Target, the bacterial transcription termination/antitermination protein NusG: MWYVIQVYTGKELEIAQQCRDRVADEGEDVFVPLAERWTKIRGERTLITSRLFPGYVFIETDKIEDFHKRLNRIYAMTKVLRTGDEMTPIQKEEEEYLRKLGGDEHVVRYSEGYIEGDKLVVTSGPLKDFEGNVKKVLRHKRLLVVEVPLLGRTVEVTVGMGVVERR

Starting binder, a nanobody: QVQLVESGGGLVQAGGSLRLSCAASGFTFSIYEMNWFRRAPGKEREFVAAIELDDDDEFYTDSVQGRFTISRDHAKNTVSLQMNSLRPEDTAVYYCAADVLTDFRFTEYWGQGTRVTVSA

Predicted complex (target, then binder):
């Protein structure tokens, strides 16, 4: 099952590595979902990866209570997210959604597509069949804004997109 | 009723300047990007400039980079195009366009256009 730890934004990769080194047992996994994003470096467009959910670290474990106790080994802010008083996993539908987007590496690769009429058509990449979750097509940034279900709410994330032309 | 109205077009000598404005009204949904396009006589409509309304990032086609500046007035829901160092090849009808998401549709609304003529 997947649980979410809230950390200070910018500390996700550092804390995930500390959790792997000091907290995770055999068969547990700690990861930070990433997305490919376009940016400019020295005036050239370059594909990089960035955090899909700033401030969040994900844990795959069957023993969340034991994992939570071991978090005392980390000298930074870590807060396992809860529903009410319970440390609850993300919903199974949410986990399946994120597995499809990020694959085994937990990286949302960029997608390609076009707009026909007023509908986005994704021709390749992880957002194929997910066009209904796209909220903005930022053609000039080569990004999409996508709604993703997480912890019973929707969160907007940005993911990479090739050049989108209207046909 | 949704409306985009361009203004500020006219006749100007090469090397001169014009400022175009686009006023958006009647939108009950969020516009996320405002664009300027132009159509020169006998040519297809081409992209000129855009501004993303979340962060005010600006984008320009190569031929106008450094001469044109897009900006917006957050309070008045208007977008402007400052056109400097104008050349005869900038002669066109300039159109404002707004990109909107409504009910999972990516609709682009267009104004009527404003004519810019740059004389030699």
């Amino acid at each position: 099952m997947w649980y979410v730890i809230q950390v200070y934004t910018g500390k996700e990769l550092e804390i995930a590595q500390q959790c792997r080194d000091r907290v995770a047992d055999e068969g547990e996994d700690v990861f930070v979902p990433l997305a490919e994003r376009w940016t400019k470096i020295r005036g050239e467009r370059t594909l990089i990866t960035s955090r899909l959910f700033p401030g969040y670290v994900f844990i795959e474990t069957d023993k969340i209570e034991d994992f939570h106790k071991r978090l005392n080994r980390i000298y930074a802010m870590t807060k396992v997210l809860r529903t009410g008083d319970e440390m609850t996993p993300i919903q199974k539908e949410e986990e399946e959604y994120l597995r499809k987007l990020g694959g085994d590496e937990h990286v949302v690769r960029y997608s390609e597509g076009y707009i026909e009429g007023d509908k986005l058509v994704v021709t390749s990449g992880p957002l194929k069949d997910f066009e209904g979750n796209v909220k903005k097509v930022l053609r000039h940034k080569r990004l999409l804004v996508v709604e993703v279900p997480l912890l019973g709410r929707t969160v907007e994330v940005t993911v990479g997109m090739g050049v989108v032309e209207r046909r | 009723q949704v409306q985009l109205v361009e203004s500020g077009g006219g006749l100007v000598q090469a090397g001169g300047s014009l400022r175009l404005s686009c006023a958006a009204s009647g939108f009950t949904f969020s516009i996320y990007e405002m664009n300027w396009f132009r159509r020169a006589p006998g040519k297809e409509r081409e992209f000129v400039a855009a501004i993303e309304l979340d962060d005010d990032d600006e984008f320009y086609t190569d031929s106008v980079q450094g001469r044109f500046t897009i900006s917006r007035d957050h309070a008045k829901n208007t977008v402007s195009l400052q056109m400097n160092s104008l050349r005869p090849e900038d002669t066109a009808v300039y159109y404002c366009a707004a990109d909107v998401l409504t009910d999972f549709r990516f609709t682009e609304y267009w104004g009527q256009g404003t004519r810019v003529t740059v004389s030699a």

Numbering runs sequentially along each chain. The site on NusG centres on a basic stretch from Lys135 to Lys141, with Asp118, Leu120 and Arg166 nearby. The binder meets it with all three variable loops, CDR1 to CDR3. All structures and binding outcomes here are computed, with none measured in a laboratory. Each step alters the working design, the best so far.

Q: If we make Leu101→Asn and Thr107→Val in CDR3, do we lose predicted affinity?

A: No, we gain it, and both changes are kept. Leu101 only rests against target Lys135, whereas the asparagine amide hydrogen-bonds to that residue's backbone and touches Lys136. Position 107 stays marginal, so the new bond is a plausible but unisolated cause.

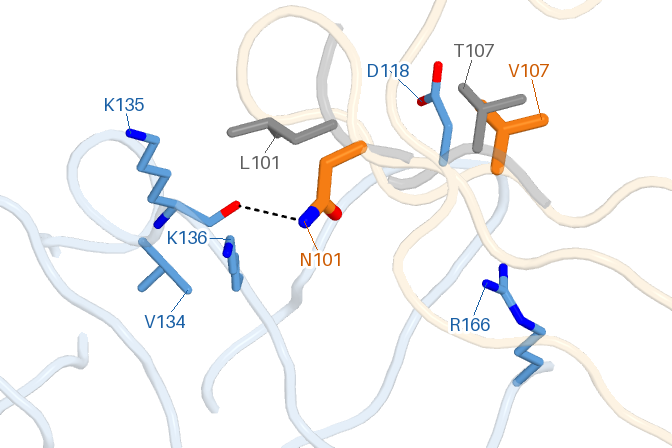
Leu101→Asn and Thr107→Val near target Lys135 and Arg166, with old side chains gray, new ones orange and target residues blue. These views use one predicted model apiece and draw its polar contacts as dashes; a bond that most other predictions lack is treated as absent in the text.

Q: Is Tyr32→Met with Asn101→Tyr predicted to strengthen or weaken binding?

A: Predicted to weaken it. Both replacements touch the target, but the hydrogen bonds from CDR1's Tyr32 to the target's Val137 backbone and from Asn101 to its Lys135 backbone disappear. Packing alone may be a poor substitute.

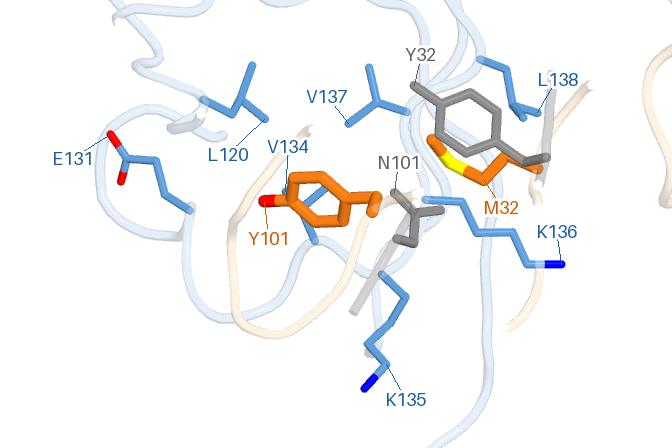
Tyr32→Met and Asn101→Tyr along target Val134 to Leu138.

Q: Is Phe59→Tyr with Val107→Gln a predicted upgrade?

A: No, more of a sidegrade, and neither is kept. CDR2's Tyr59 stays against target His140 and hydrogen-bonds to Lys141, while Gln107 meets target Asp118. Binder Tyr32 loses its hydrogen bond, perhaps offsetting these additions.

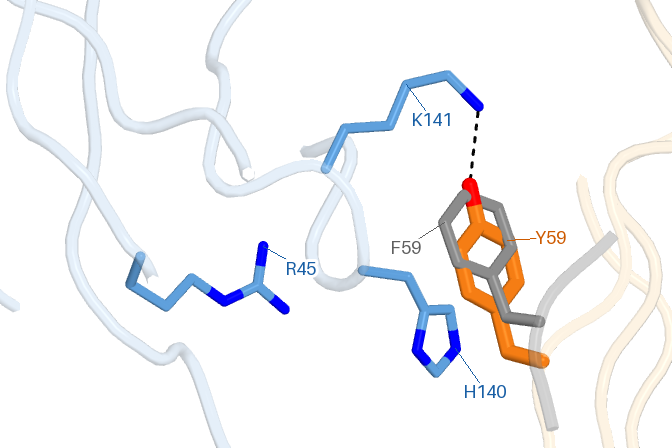
Phe59→Tyr beside target His140 and Lys141.

Q: Is the Glu52→Arg, Arg105→Phe variant expected to bind worse?

A: Yes, far worse, with no reliable binding position. CDR2's Glu52 normally forms a salt bridge with target Lys141, and CDR3's Arg105 with target Asp118. Reversing one charge and erasing the other probably undoes both pairings.

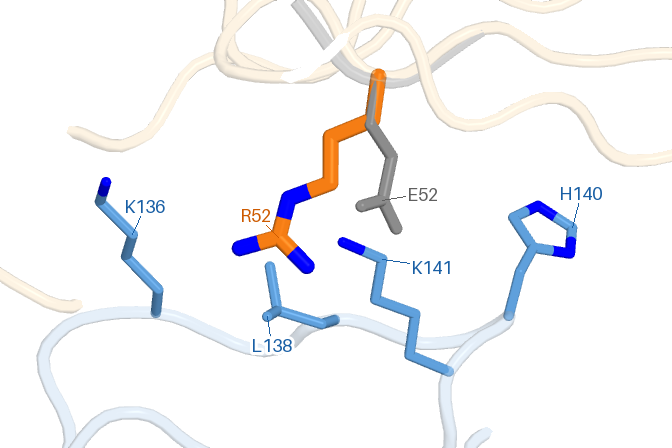
Glu52→Arg near target Lys141, overlaid on the working design's pose.

Q: If we make Glu52→Asp and Glu108→Pro, do we lose predicted affinity?

A: Yes, it falls. The shorter Asp52 still pairs with target Lys141, but proline in CDR3 gives up Glu108's salt bridges to target Arg139 and Arg166, the likelier cost.

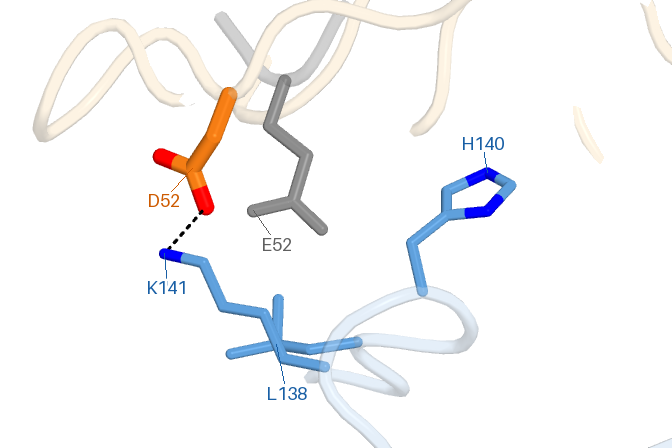
Glu52→Asp beside target Leu138, His140 and Lys141.

Q: Is Glu33→Gln with Arg105→Tyr predicted to strengthen or weaken binding?

A: Predicted to weaken it greatly, leaving the binder's placement uncertain. Neutral side chains cannot reproduce the salt bridges from CDR1's Glu33 to target Arg139 and from Arg105 to target Asp118.

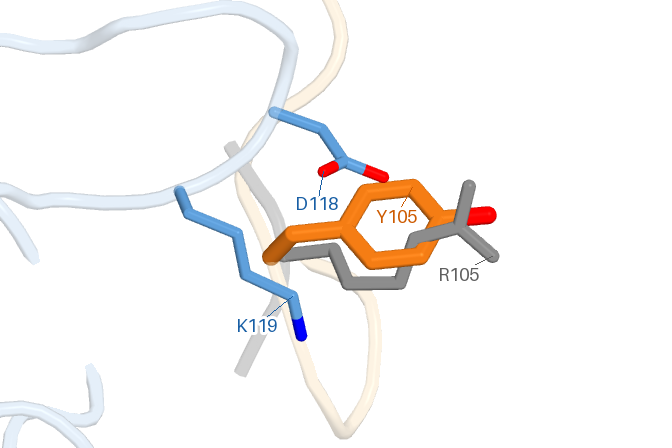
Arg105→Tyr near target Asp118 and Lys119, overlaid on the working design's pose.

Q: Is Asp54→Gln with Phe106→His a predicted upgrade?

A: No, a large downgrade, with no convincing complex. CDR2 loses the charge that pairs with target Lys136. CDR3's Phe106 normally nestles among target Ile115, Leu120, Val134 and Val137, a hydrophobic patch that may suit polar histidine poorly.

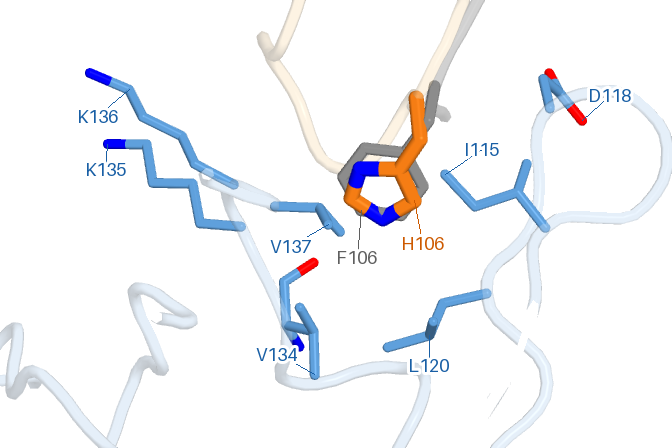
Phe106→His with target Ile115, Leu120 and Val137.

Q: Is the Arg105→Tyr, Phe106→Lys variant expected to bind worse?

A: Yes, far worse, and its orientation is unresolved. Target Asp118 loses its charged partner, and lysine brings a charge to the hydrophobic patch, where burial is probably costly.

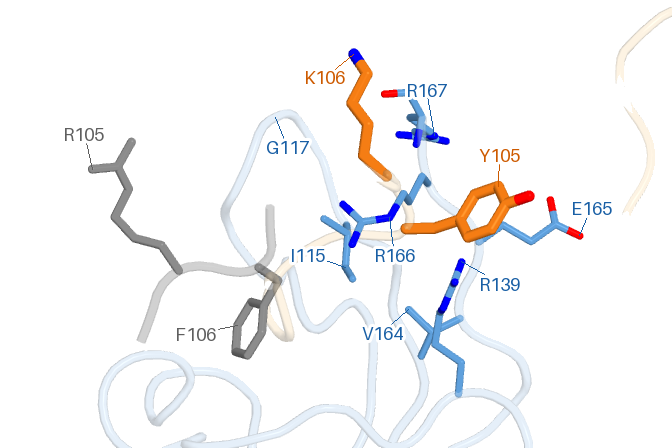
Arg105→Tyr and Phe106→Lys near target Ile115 and Arg166, overlaid on the working design's pose.

Q: If we make Phe104→Ile and Phe106→Arg, do we lose predicted affinity?

A: Yes, it falls sharply, and no dependable arrangement emerges. CDR3 gives up one ring lying against target Asn133 to Lys135 and Glu147, and another in the hydrophobic patch, where arginine seems ill suited.

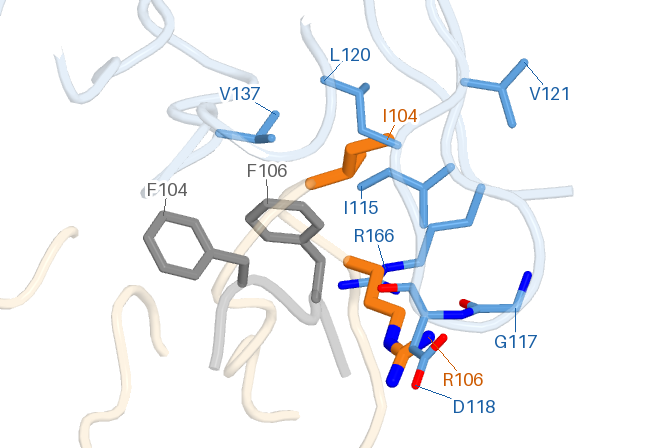
Phe104→Ile and Phe106→Arg near target Leu120 and Val137, overlaid on the working design's pose.

Q: Is Arg105→Asn with Phe106→Trp predicted to strengthen or weaken binding?

A: Predicted to weaken it greatly, with no trustworthy fit. Tryptophan may be too bulky for the patch, though losing the salt bridge to target Asp118 could also explain this.

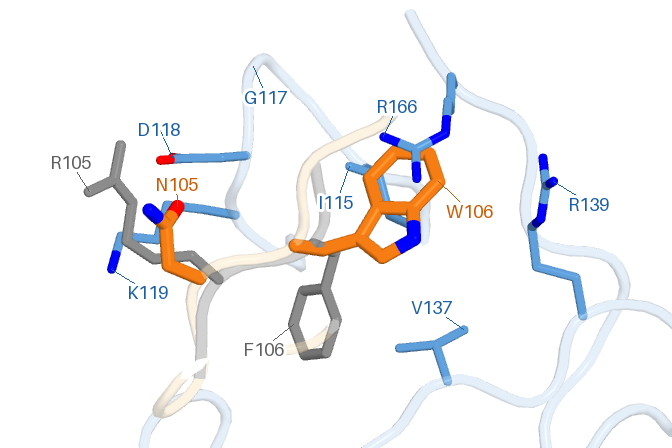
Arg105→Asn and Phe106→Trp near target Asp118 and Val137, overlaid on the working design's pose.

Q: Is Tyr32→Pro with Glu52→Asp a predicted upgrade?

A: No, a sidegrade, so the working design stands. Asp52 retains the bridge to target Lys141. Proline abandons target Val137 and Leu138, and binder Glu33 loses its bonds to target Arg139 and His140, while binder Asn35 gains one to His140. The contacts don't explain why this costs so little.

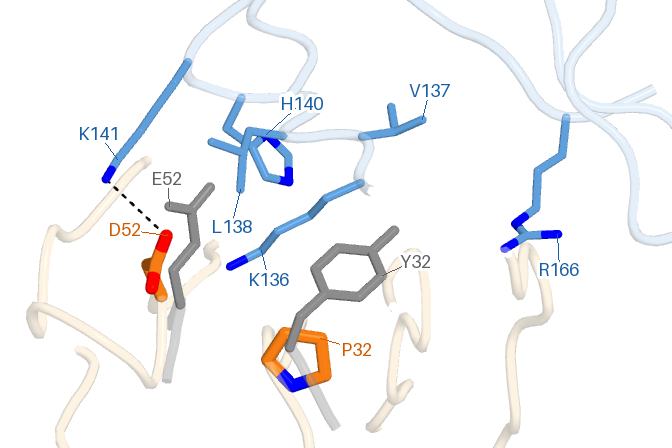
Tyr32→Pro and Glu52→Asp near target Lys136, Leu138 and Lys141.

Q: Is the Asp99→Asn, Arg105→Asp variant expected to bind worse?

A: Yes, far worse, and it cannot be placed reliably. CDR3's Asp99 loses the charge that bridges target Arg139 and Arg166, while Asp105 would likely repel target Asp118.

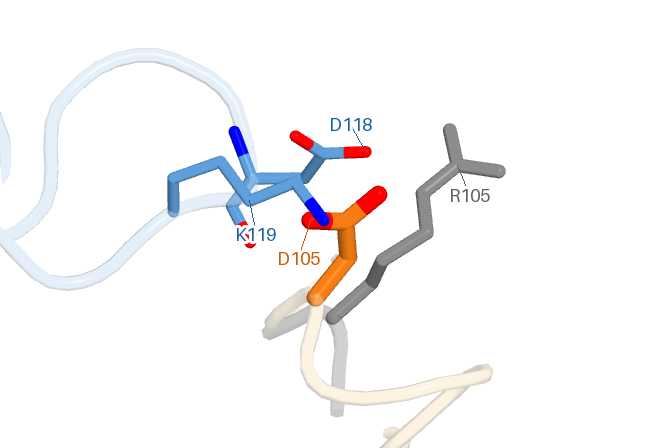
Arg105→Asp near target Asp118 and Lys119, overlaid on the working design's pose.

Q: If we make Asp57→Ala and Phe106→Leu, do we lose predicted affinity?

A: No, we gain it, and both changes carry forward. Leucine covers less of the patch but stays against target Val137 and preserves backbone hydrogen bonds to Asp118 and Arg166. Ala57 in CDR2 drops a bridge to target Lys141, which still has binder Glu52 and Asp55. That suggests why the pair is tolerated, but leaves the gain unexplained.

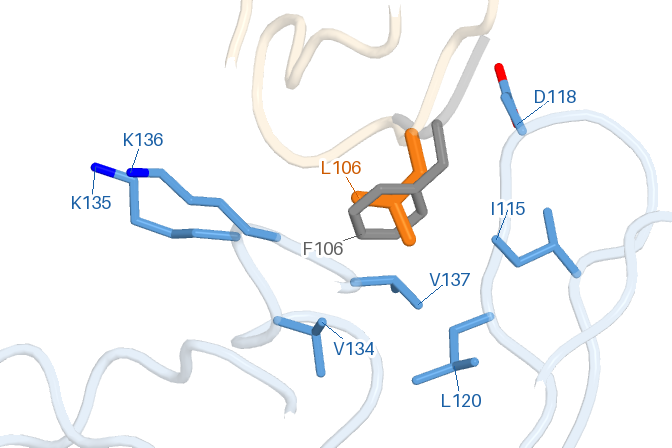
Phe106→Leu with target Asp118, Leu120 and Val137.

Q: Is Phe104→Gly with Leu106→Phe predicted to strengthen or weaken binding?

A: Predicted to strengthen it, and both join the working design. The restored ring again reaches target Leu120 and Val134 to Val137. Glycine surrenders contacts with target Asn133, Lys135 and Glu147, but its flexibility may help the loop settle.

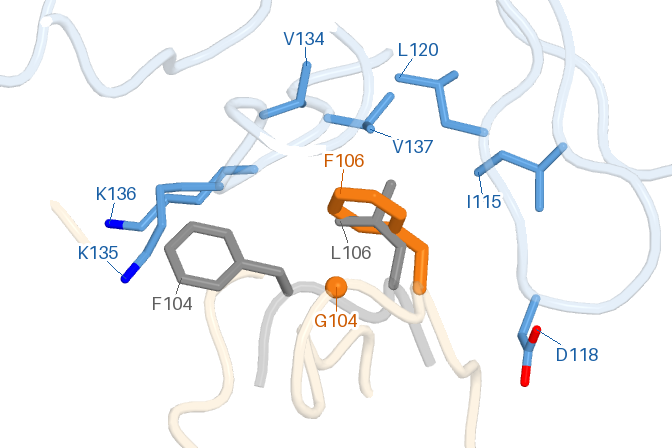
Phe104→Gly and Leu106→Phe near target Asp118, Leu120 and Val134.

Q: Is Tyr32→Leu with Val107→Gln a predicted upgrade?

A: No, a large downgrade. Leucine keeps target Lys136 but misses Val137 and Leu138, and binder Glu33 loses its bridge to target Arg139. Gln107 adds a backbone hydrogen bond with target Arg166. Similar losses are tolerated with Pro32, so the size of the drop is unexplained.

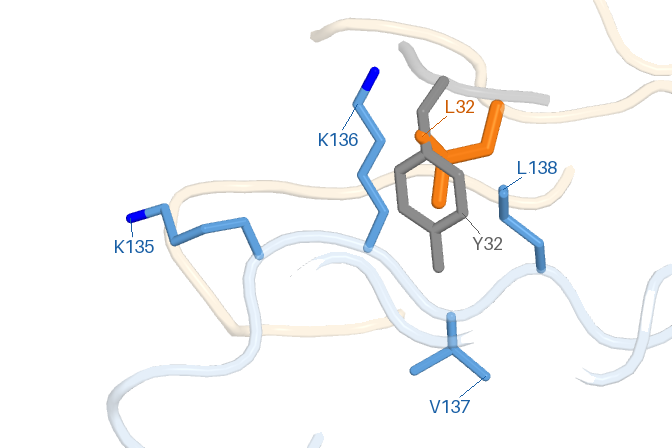
Tyr32→Leu along target Lys135 to Leu138.

Q: Is the Tyr32→Gly, Glu108→Trp variant expected to bind worse?

A: Yes, far worse. Glycine only grazes the stretch that tyrosine covers, target Lys136 to Leu138. Tryptophan lies against target Arg139 and Arg166 without glutamate's salt bridges, suggesting that bulk cannot replace charge there.

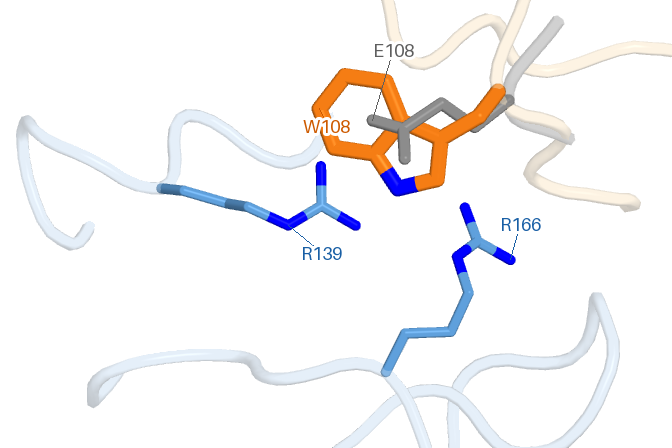
Glu108→Trp beside target Arg139 and Arg166.

Q: If we make Glu33→Arg and Ala50→Ile, do we lose predicted affinity?

A: Yes, it falls steeply, and no credible complex forms. Arg33 would face a like charge in target Arg139, and isoleucine in CDR2 may crowd target His140, which the small alanine already touches.

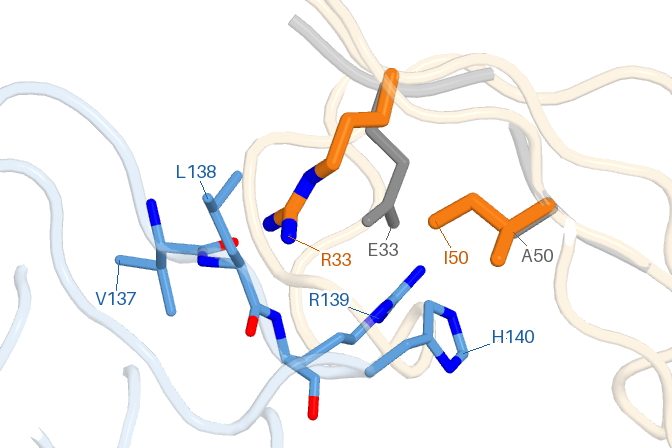
Glu33→Arg and Ala50→Ile near target Arg139 and His140, overlaid on the working design's pose.

Q: Is Glu52→Asp with Asn101→Leu predicted to strengthen or weaken binding?

A: Predicted to weaken it. Asp52 holds target Lys141 but no longer reaches Leu138. Leucine touches target Lys135 without bonding to its backbone, which again suggests that the amide is useful.

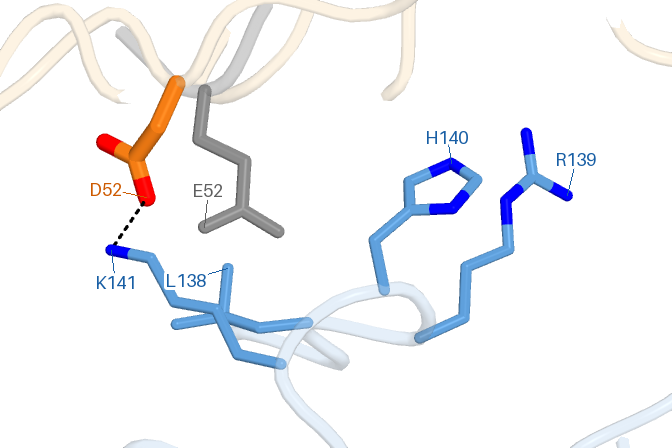
Glu52→Asp beside target Leu138 to Lys141.

The best design overall carries Asp57→Ala, Leu101→Asn, Phe104→Gly and Thr107→Val. It has a confidently modelled interface and is predicted to bind far better than the start.

Its sequence: QVQLVESGGGLVQAGGSLRLSCAASGFTFSIYEMNWFRRAPGKEREFVAAIELDDDAEFYTDSVQGRFTISRDHAKNTVSLQMNSLRPEDTAVYYCAADVNTDGRFVEYWGQGTRVTVSA

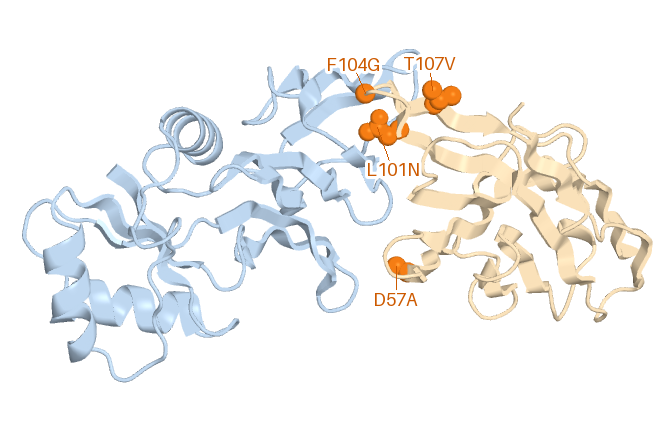
The final complex, with the target pale blue, the binder pale orange and side chains that differ from the start as orange spheres.

Because the changes come in pairs, lessons about single positions are inferences. The predictions favor acidic binder residues facing NusG's basic ones: Glu33, Asp99 and Glu108 around target Arg139, the latter two also reaching Arg166, Asp54 at target Lys136, and acids at 52 and 55 for target Lys141. A further acid at 57 appears dispensable. Target Asp118 seems to call for the opposite charge, since every variant replacing binder Arg105 fares far worse.

They also favor a hydrophobic phenylalanine or leucine at binder position 106, an asparagine at 101 to bond with the target backbone, and, less clearly, tyrosine at 32. Position 104 can do without its ring. They argue against charged or polar side chains at 106, positive charges facing the basic stretch, and removing the acids that engage the target's two arginines.